# Designing a minibinder against a DUF2255 family protein

The target is a DUF2255 family protein from a Chloroflexota bacterium.

Target sequence: MKGMAKKSEDLLWKLAESDEVDIETRRDAKSPLHRTTIWIVPTEDGIYIRSYKGKKGRWYQEAIANPHVTIRVGRRKGAARAEPEHSPLVIRAVNAAYRKKYGERWPEETKEMFKRSILPTTLRLTPA

Starting binder: SFFESLRGRYLSRKERRIIQAELRVLRKALREVKKRGRSAANRAEIARLKQEIKSLVDIYFGDQ

Computed backbone of the complex, before any changes:
């Protein structure tokens, strides 16, 4: 990949190496910010997140309403845009990434991420 | 309890690691009870452990 967003993309990829990250969301510019700790997975082509609470998750509902989010690990932060991902091939790769990153320490919770109620909450993160 | 006091709060990394450590303990206990067979007492203990695990996971992913 060559392009003008390489440094921003490198930051998100670096943040995605953490076991978990914080996502900051808000419904719109006049709404309060909420910070939620979430799982995050890299694949060969992107960085993905899902709502463990499904579509009822507050951070997910806010990110759908307002795709401009912030990813944080400690003092480090990266602005990102969160957009729905529905491609079956991508979904399979994201599932494999969850198994690789979390399957040993979180065997039951990783399986929860593959449920029909959770898969549609898959969002791709790109640098904002 | 200590863990219930964490519910609904933004958790520090130390607090998250404490939850992870307790989950490892509970998961080990669950595996051991499952090995003992399916007596009524064992089934009750399995259900109790599963509920404790679920409660801690809900606190860990505390998305309000």
């Amino acid at each position: 990949m060559k392009g003008m967003a390489k440094k921003s993309e490198d930051l998100l990829w670096k943040l995605a190496e953490s076991d978990e990250v914080d996502i900051e969301t808000r419904r719109d510019a006049k709404s309060p910010l909420h910070r939620t700790t979430i799982w995050i997975v890299p694949t060969e082509d992107g960085i993905y997140i899902r709502s463990y609470k499904g579509k009822k998750g507050r951070w997910y509902q806010e990110a759908i309403a307002n795709p401009h989010v912030t990813i944080r690990v400690g003092r480090r932060k990266g602005a990102a845009r969160a957009e729905p991902e529905h491609s079956p091939l991508v979904i399979r790769a994201v599932n494999a990434a969850y198994r690789k990153k979390y399957g040993e320490r979180w065997p039951e919770e990783t399986k929860e991420m593959f449920k029909r109620s959770i898969l549609p909450t898959t969002l791709r993160l790109t640098p904002a | 309890s200590f863990f219930e006091s964490l519910r609904g709060r933004y958790l520090s990394r130390k607090e998250r690691r404490i939850i992870q450590a307790e989950l490892r303990v509970l998961r080990k206990a669950l595996r051991e009870v499952k090995k003992r067979g399916r007596s009524a007492a064992n089934r009750a203990e399995i259900a109790r452990l599963k509920q404790e695990i679920k409660s801690l996971v809900d606190i860990y992913f505390g998305d309000q």

Every structure and change in binding described here is computed, not measured.

## Round 1: p.Arg16Tyr

What happens when Arg16, in the binder's second helix, becomes tyrosine? Computed binding goes down sharply. The arginine hydrogen-bonds to the target's Thr37 and rests against it, whereas the variant cannot be placed reliably on the target. A rigid, neutral ring probably cannot replace that flexible, charged side chain. The starting design remains the running best.

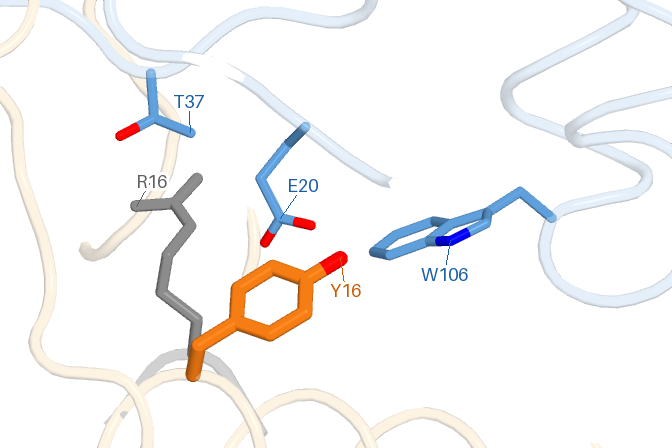
The p.Arg16Tyr swap on the earlier pose near target Glu20, Thr37 and Trp106, with the old side chain gray, the new one orange and target residues blue. Throughout, dashed lines are the polar contacts of just the one model drawn; only those that persist from model to model count as bonds in the text.

## Round 2: p.Phe61Leu and p.Asp63Ala

Can the binder take leucine at the end of its third helix and alanine in the tail beyond? The pair is predicted to be severely damaging and is dropped. Phe61 lies against the target's Trp39 and Tyr52, while Asp63 hydrogen-bonds to the backbone of target Arg58 and Trp59. No dependable complex emerges, and losing either the ring or the carboxylate could be responsible.

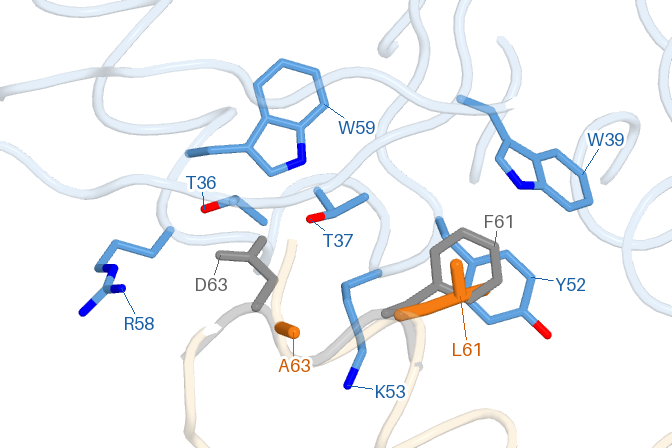
The p.Phe61Leu and p.Asp63Ala swaps on the earlier pose, near target Trp39, Tyr52, Arg58 and Trp59.

## Round 3: p.Leu23Phe and p.Tyr60Met

What if the second helix gains a ring and the third loses one? This variant is far less likely to bind, by the model, and is set aside. Binder Leu23 and Tyr60 both touch the target's Trp106, and Tyr60 also hydrogen-bonds to target Glu20. The variant's position is too uncertain to show which swap matters.

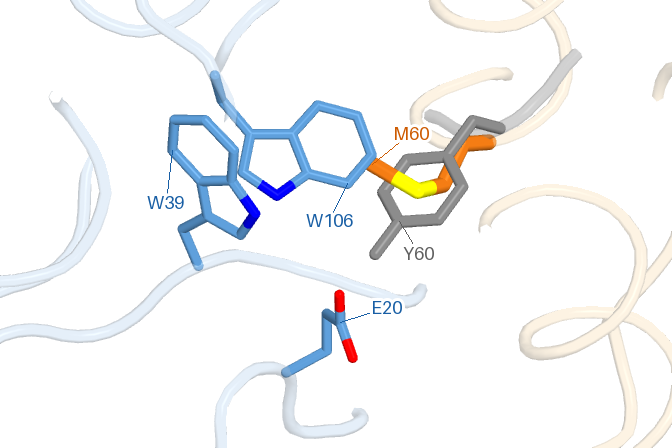
The p.Tyr60Met swap beside target Glu20, Trp39 and Trp106.

## Round 4: p.Tyr60Asp and p.Asp63Ser

How does the binder fare with aspartate at 60 and serine at 63? The swaps are expected to reduce affinity greatly, so neither is kept. Again there is no trustworthy pose. An acid replacing Tyr60 might repel the target's Glu20, and serine may not reproduce the hydrogen bonds of Asp63.

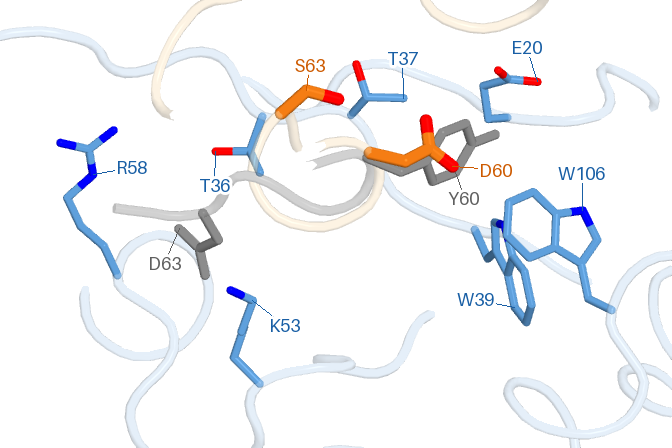
The p.Tyr60Asp and p.Asp63Ser swaps on the earlier pose, near target Glu20, Arg58 and Trp106.

## Round 5: p.Gln64Glu

Does an acidic side chain on the binder's last residue matter? It is predicted to be tolerated, with no real gain. Glutamine and glutamate both merely graze the target's Arg58, so the new charge seems to find no firm partner. The starting design stays.

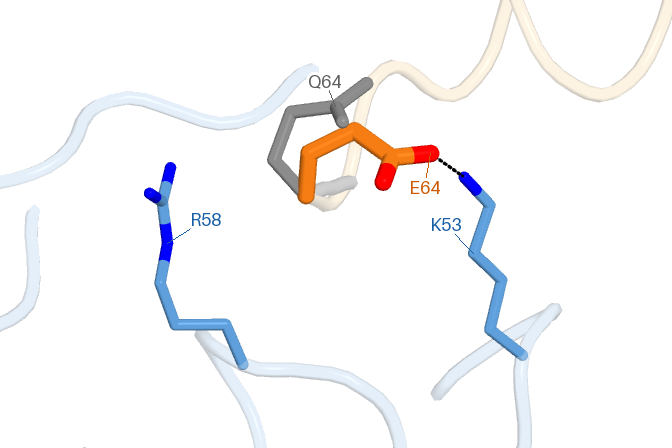
The p.Gln64Glu swap near target Lys53 and Arg58.

## Round 6: p.Arg17Leu and p.Val57Ile

What comes of leucine in the second helix and isoleucine in the third? Computed binding goes down, and the pair is discarded. Binder Arg17 forms a salt bridge with the target's Glu20, while leucine makes no lasting contact. Ile57 keeps valine's contacts with target Tyr52 and Glu109 and also reaches Trp106. The lost bridge may outweigh that packing, though neither swap is tested alone.

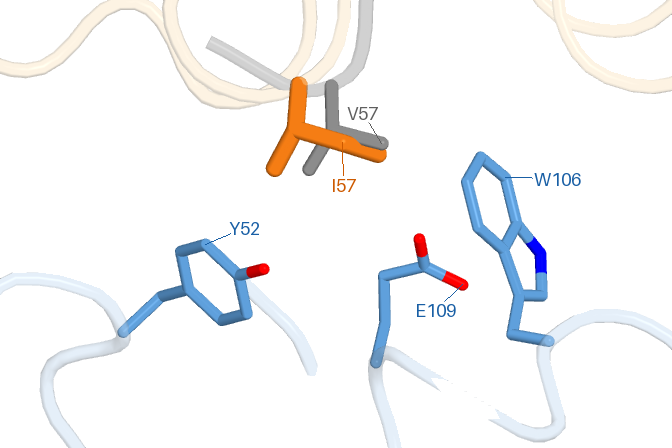
The p.Val57Ile swap among target Tyr52, Trp106 and Glu109.

## Round 7: p.Arg27Lys

Does it matter which basic residue occupies position 27 of the second helix? Lysine is predicted to strengthen binding, and this variant becomes the running best. Arginine pairs with the target's Glu109 and hydrogen-bonds to the backbone of target Arg105; lysine retains only the salt bridge. That hydrogen bond appears dispensable, but the contacts do not explain the gain.

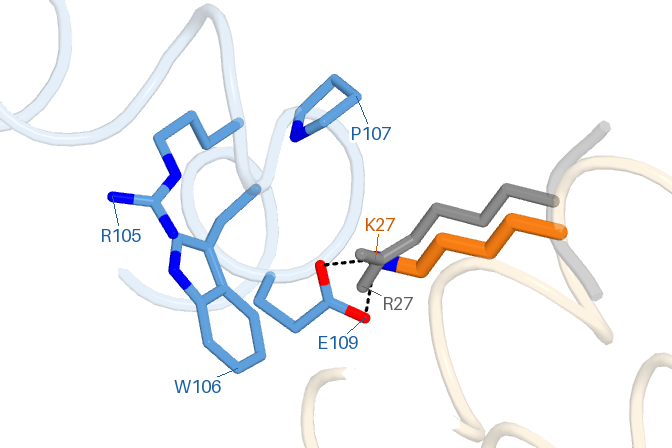
The p.Arg27Lys swap near target Arg105, Trp106 and Glu109.

## Round 8: p.Arg16Leu and p.Lys27Phe

What if both of these basic residues turn hydrophobic? Affinity is expected to fall steeply, and the running best is unchanged. Leu16 only brushes the target's Thr37, losing arginine's hydrogen bond. Phe27 settles against target Trp106, Pro107 and Glu109 but cannot form lysine's salt bridge. Greasy contact seems a poor trade for these polar links.

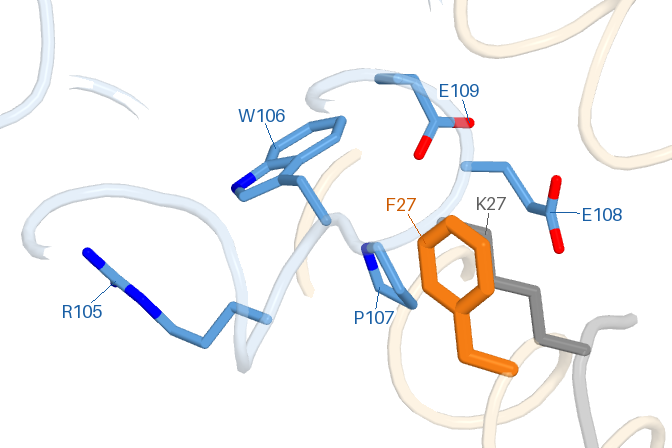
The p.Lys27Phe swap beside target Trp106, Pro107 and Glu109.

## Round 9: p.Arg24Phe and p.Gln64Met

How do phenylalanine in the second helix and methionine at the binder's tip behave together? They are predicted to be advantageous, and both join the running best. Binder Arg24 sits near the target's Arg105, so the neutral ring probably relieves repulsion, despite making no stable contact itself.

Gln64 uses its backbone to hydrogen-bond to target Arg58. Met64 instead lies along target Thr37, Ile38 and Trp39 and forms a backbone hydrogen bond with Tyr52. Elsewhere, binder Phe61 reaches target Trp106, while binder Arg16 loses its hydrogen bond to Thr37. This round cannot apportion the credit.

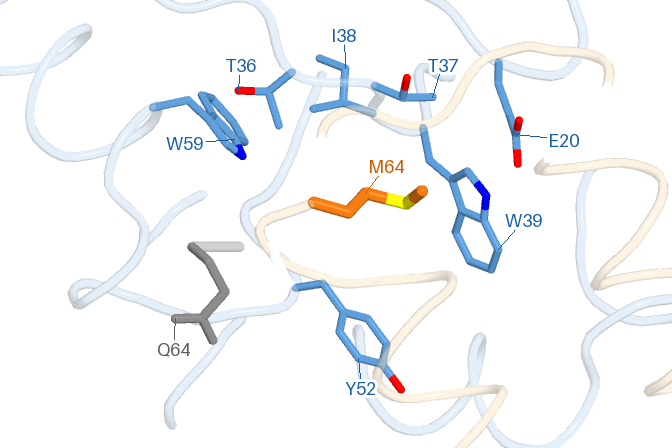
The p.Gln64Met swap, with the old binder laid onto the new pose, near target Thr37, Ile38, Trp39 and Tyr52.

## Round 10: p.Gln20Arg and p.Tyr60Phe

What follows from adding a charge in the second helix and removing the hydroxyl at 60? The variant is less likely to bind, by the model, and goes no further. Binder Gln20 hydrogen-bonds to the target's Arg105; arginine bridges to target Glu20 but brings a like charge near Arg105. Phe60 preserves tyrosine's packing without its hydrogen bond to Glu20. Repulsion is one plausible cause.

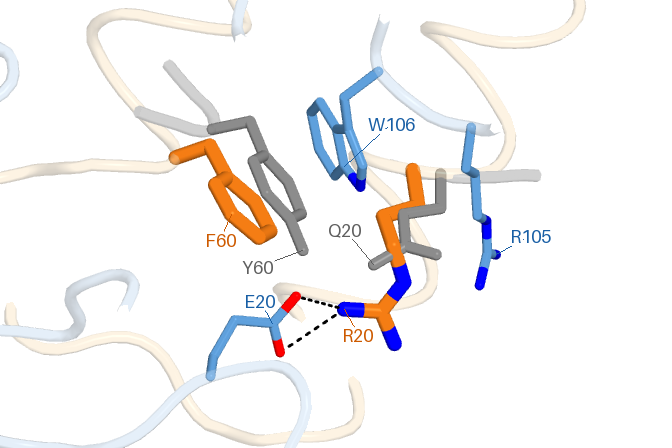
The p.Gln20Arg and p.Tyr60Phe swaps near target Glu20, Arg105 and Trp106.

## Round 11: p.Val57Ala and p.Phe61Arg

Can the third helix carry alanine at 57 and arginine at 61? The combination is predicted to weaken binding and is not adopted. Alanine scarcely reaches the target's Glu109, which valine rests against. Arg61 hydrogen-bonds to target Tyr52 but gives up phenylalanine's contacts with Trp39 and Trp106. Both swaps remove nonpolar packing, which likely accounts for the decline.

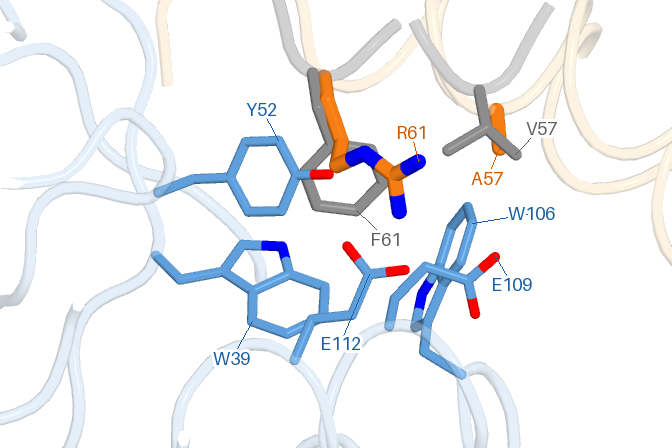
The p.Val57Ala and p.Phe61Arg swaps among target Trp39, Tyr52, Trp106 and Glu109.

## Round 12: p.Gln20Glu and p.Leu23Arg

What do an acid at 20 and a base at 23 do for the second helix? Computed binding goes down, leaving the running best as it is. Both positions still touch the target's Trp106. The new glutamate forms a salt bridge with target Arg105, and the new arginine with Glu108 and Glu109. However, the binder shifts, its Phe61 leaves Trp106, and its Met64 leaves Ile38 and Trp39. The charge pairs may come at the expense of packing.

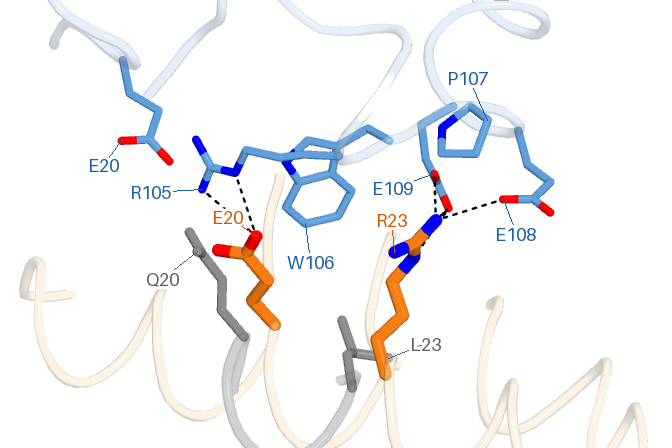
The p.Gln20Glu and p.Leu23Arg swaps near target Arg105, Trp106, Glu108 and Glu109.

## Round 13: p.Phe2Tyr and p.Leu23Ile

Do conservative swaps in the first and second helices register? These are expected to enhance affinity, and both are carried forward. Neither ring at position 2 holds a contact with the target, and Ile23 meets target Trp106 as leucine does. Binder Phe24 now lies against target Arg105 and Trp106, and binder Met64 against Tyr52. Isoleucine's different branching may help its neighbors settle, but its effect is not isolated.

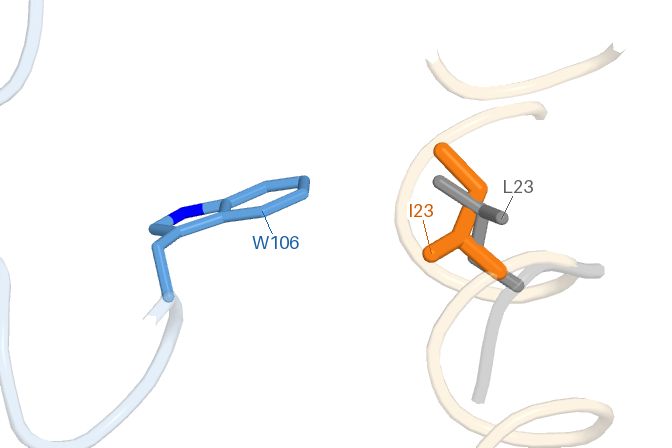
The p.Leu23Ile swap beside target Trp106.

## Round 14: p.Tyr60Ser

What happens when the ring at 60 gives way to a small serine? Computed binding hardly moves, and the running best keeps tyrosine. Serine loses the contacts with the target's Glu20 and Trp106, but binder Gln20 and Met64 now engage that glutamate, perhaps compensating. Losing Tyr60 therefore need not explain the earlier setbacks, although those arose in other backgrounds.

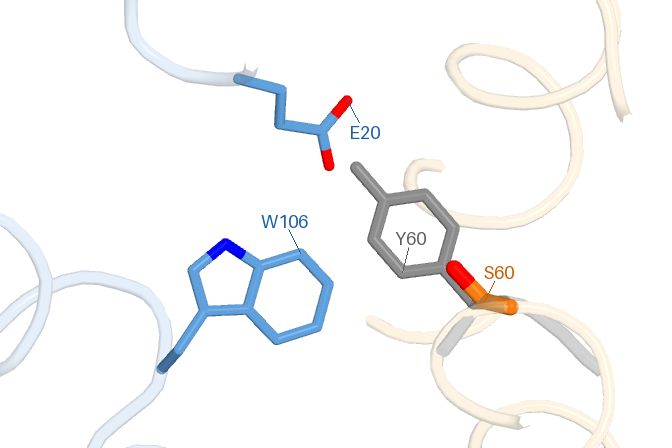
The p.Tyr60Ser swap near target Glu20 and Trp106.

## Round 15: p.Phe61His

Can histidine stand in for phenylalanine at 61? It is predicted to weaken binding drastically and is rejected. His61 still touches the target's Trp39, Tyr52 and Glu109, but no longer Trp106. This aromatic patch appears to need a larger, less polar ring, consistent with the results for variants carrying leucine or arginine here.

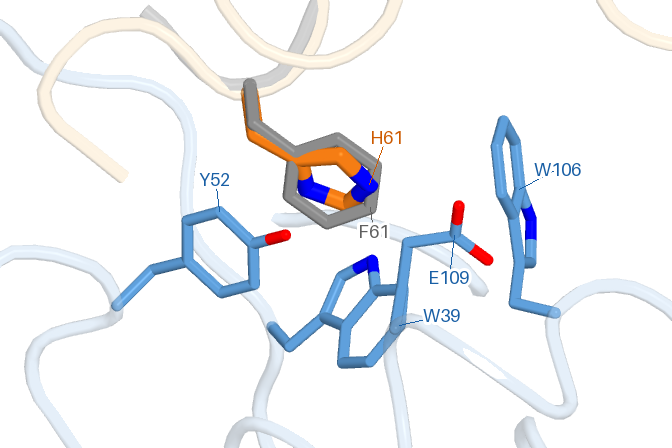
The p.Phe61His swap among target Trp39, Tyr52, Trp106 and Glu109.

## Round 16: p.Met64Gln

What if the last residue reverts to glutamine? The design is about as likely to bind, by the model, and methionine stays. Gln64 abandons the packing on target Thr37, Ile38, Trp39 and Tyr52 and only skims Arg58, while binder Asp63 regains its hydrogen bond to the Arg58 backbone. The tail seems to have comparable alternative arrangements, hinting that p.Arg24Phe matters more in round 9.

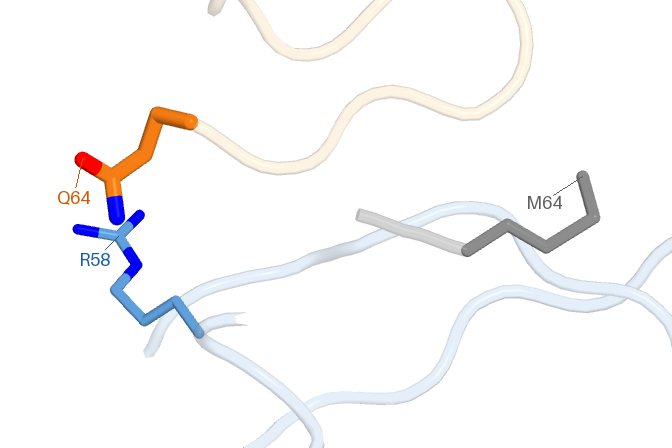
The p.Met64Gln swap, with the old binder laid onto the new pose, near target Arg58.

## Round 17: p.Asp63Ser

How does serine at 63 fare on its own? It is expected to reduce affinity, so aspartate is retained. Asp63 hydrogen-bonds through its backbone to the target's Trp59, whereas serine makes only glancing contact with Thr36 and Thr37. Binder Met64 also loses its hold on target Tyr52, suggesting that aspartate helps position the tail.

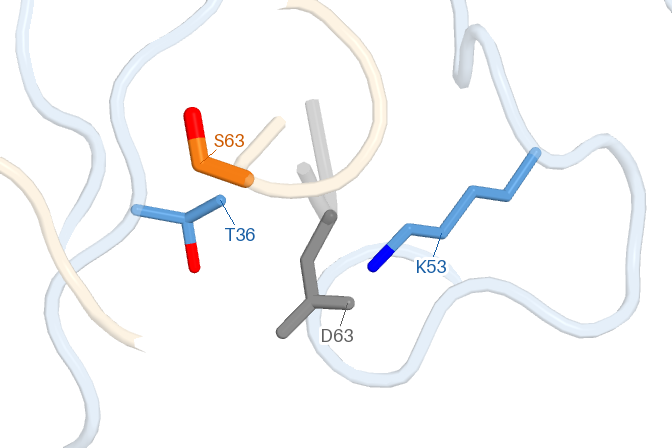
The p.Asp63Ser swap near target Thr36 and Lys53.

## Round 18: p.Tyr10Lys and p.Asp63Pro

What about lysine in the loop after the first helix, with proline in the tail? The pair is predicted to be highly damaging and is left behind. Binder Tyr10 hydrogen-bonds to and rests on the target's Asp22 and Arg35. Lysine forms a salt bridge with Asp22 and still touches Arg35, but no longer hydrogen-bonds to it. Proline loses the link to target Trp59, and binder Met64 again slips from Tyr52. Both swaps may contribute.

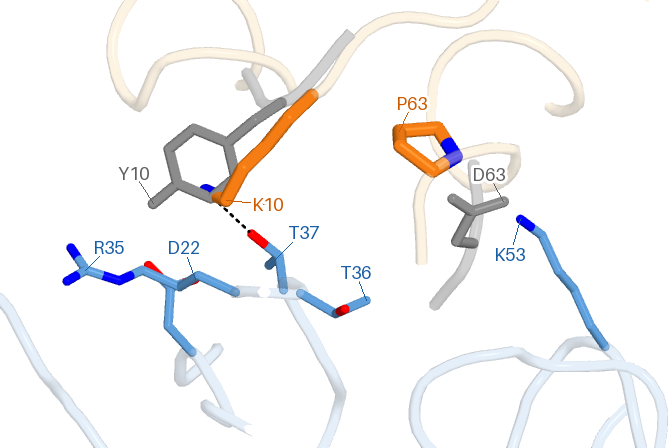
The p.Tyr10Lys and p.Asp63Pro swaps near target Asp22, Arg35, Thr36 and Lys53.

## Round 19: p.Val57Ser

Can a small polar residue replace valine at 57? Computed binding goes down, and valine remains. Serine barely reaches the target's Glu109, much like alanine in round 11. The position probably needs enough nonpolar bulk to meet that glutamate's carbon chain.

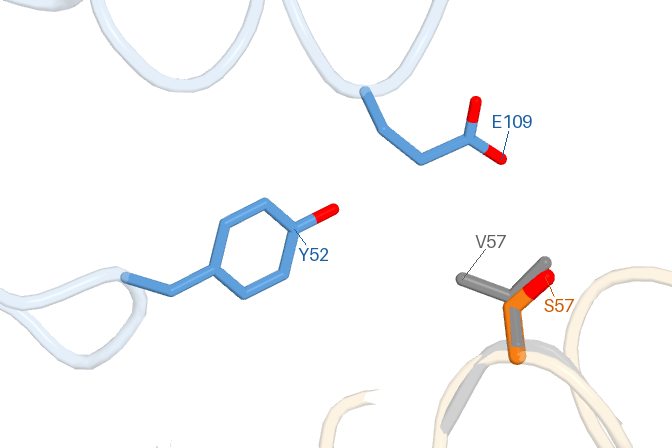
The p.Val57Ser swap near target Tyr52 and Glu109.

## What this target wants from a binder

The best design overall comes from round 13 and carries p.Phe2Tyr, p.Leu23Ile, p.Arg24Phe, p.Arg27Lys and p.Gln64Met. Its interface is modelled with confidence, and it is predicted to bind far better than the starting design.

Final binder: SYFESLRGRYLSRKERRIIQAEIFVLKKALREVKKRGRSAANRAEIARLKQEIKSLVDIYFGDM

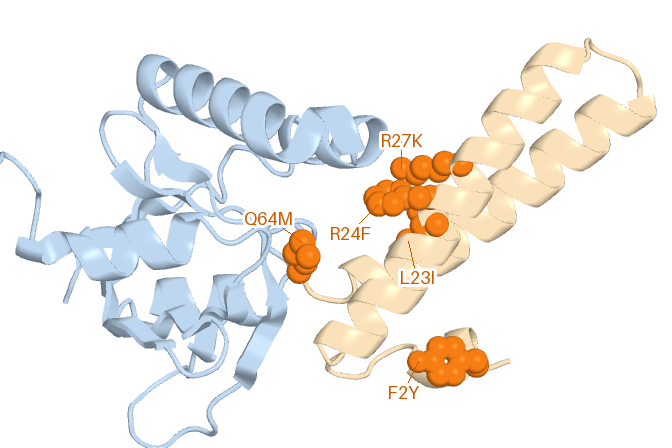
The final complex, with the target pale blue, the binder pale orange and side chains that differ from the start as orange spheres.

The predictions favor nonpolar packing against the target's aromatic residues. Binder Phe61 spans Trp39, Tyr52 and Trp106, binder Ile23 and Phe24 also cover Trp106, and binder Val57 supplies bulk against Glu109.

Around that center, they favor well-placed polar groups. Binder Lys27 pairs with target Glu108 and Glu109, and binder Arg16 pairs with target Glu20 while resting on Thr37. Binder Asp63 appears to steady the tail near target Trp59. Binder Tyr10, against target Asp22 and Arg35, and binder Gln20, against target Arg105, also seem worth keeping, though neither is changed alone. Positions 60 and 64 allow more freedom.

The predictions argue against hydrophobic residues at 16, smaller or polar ones at 57 and 61, and replacing Asp63. They also suggest avoiding positive charge near the target's Arg105, and salt bridges that cost the binder its aromatic packing.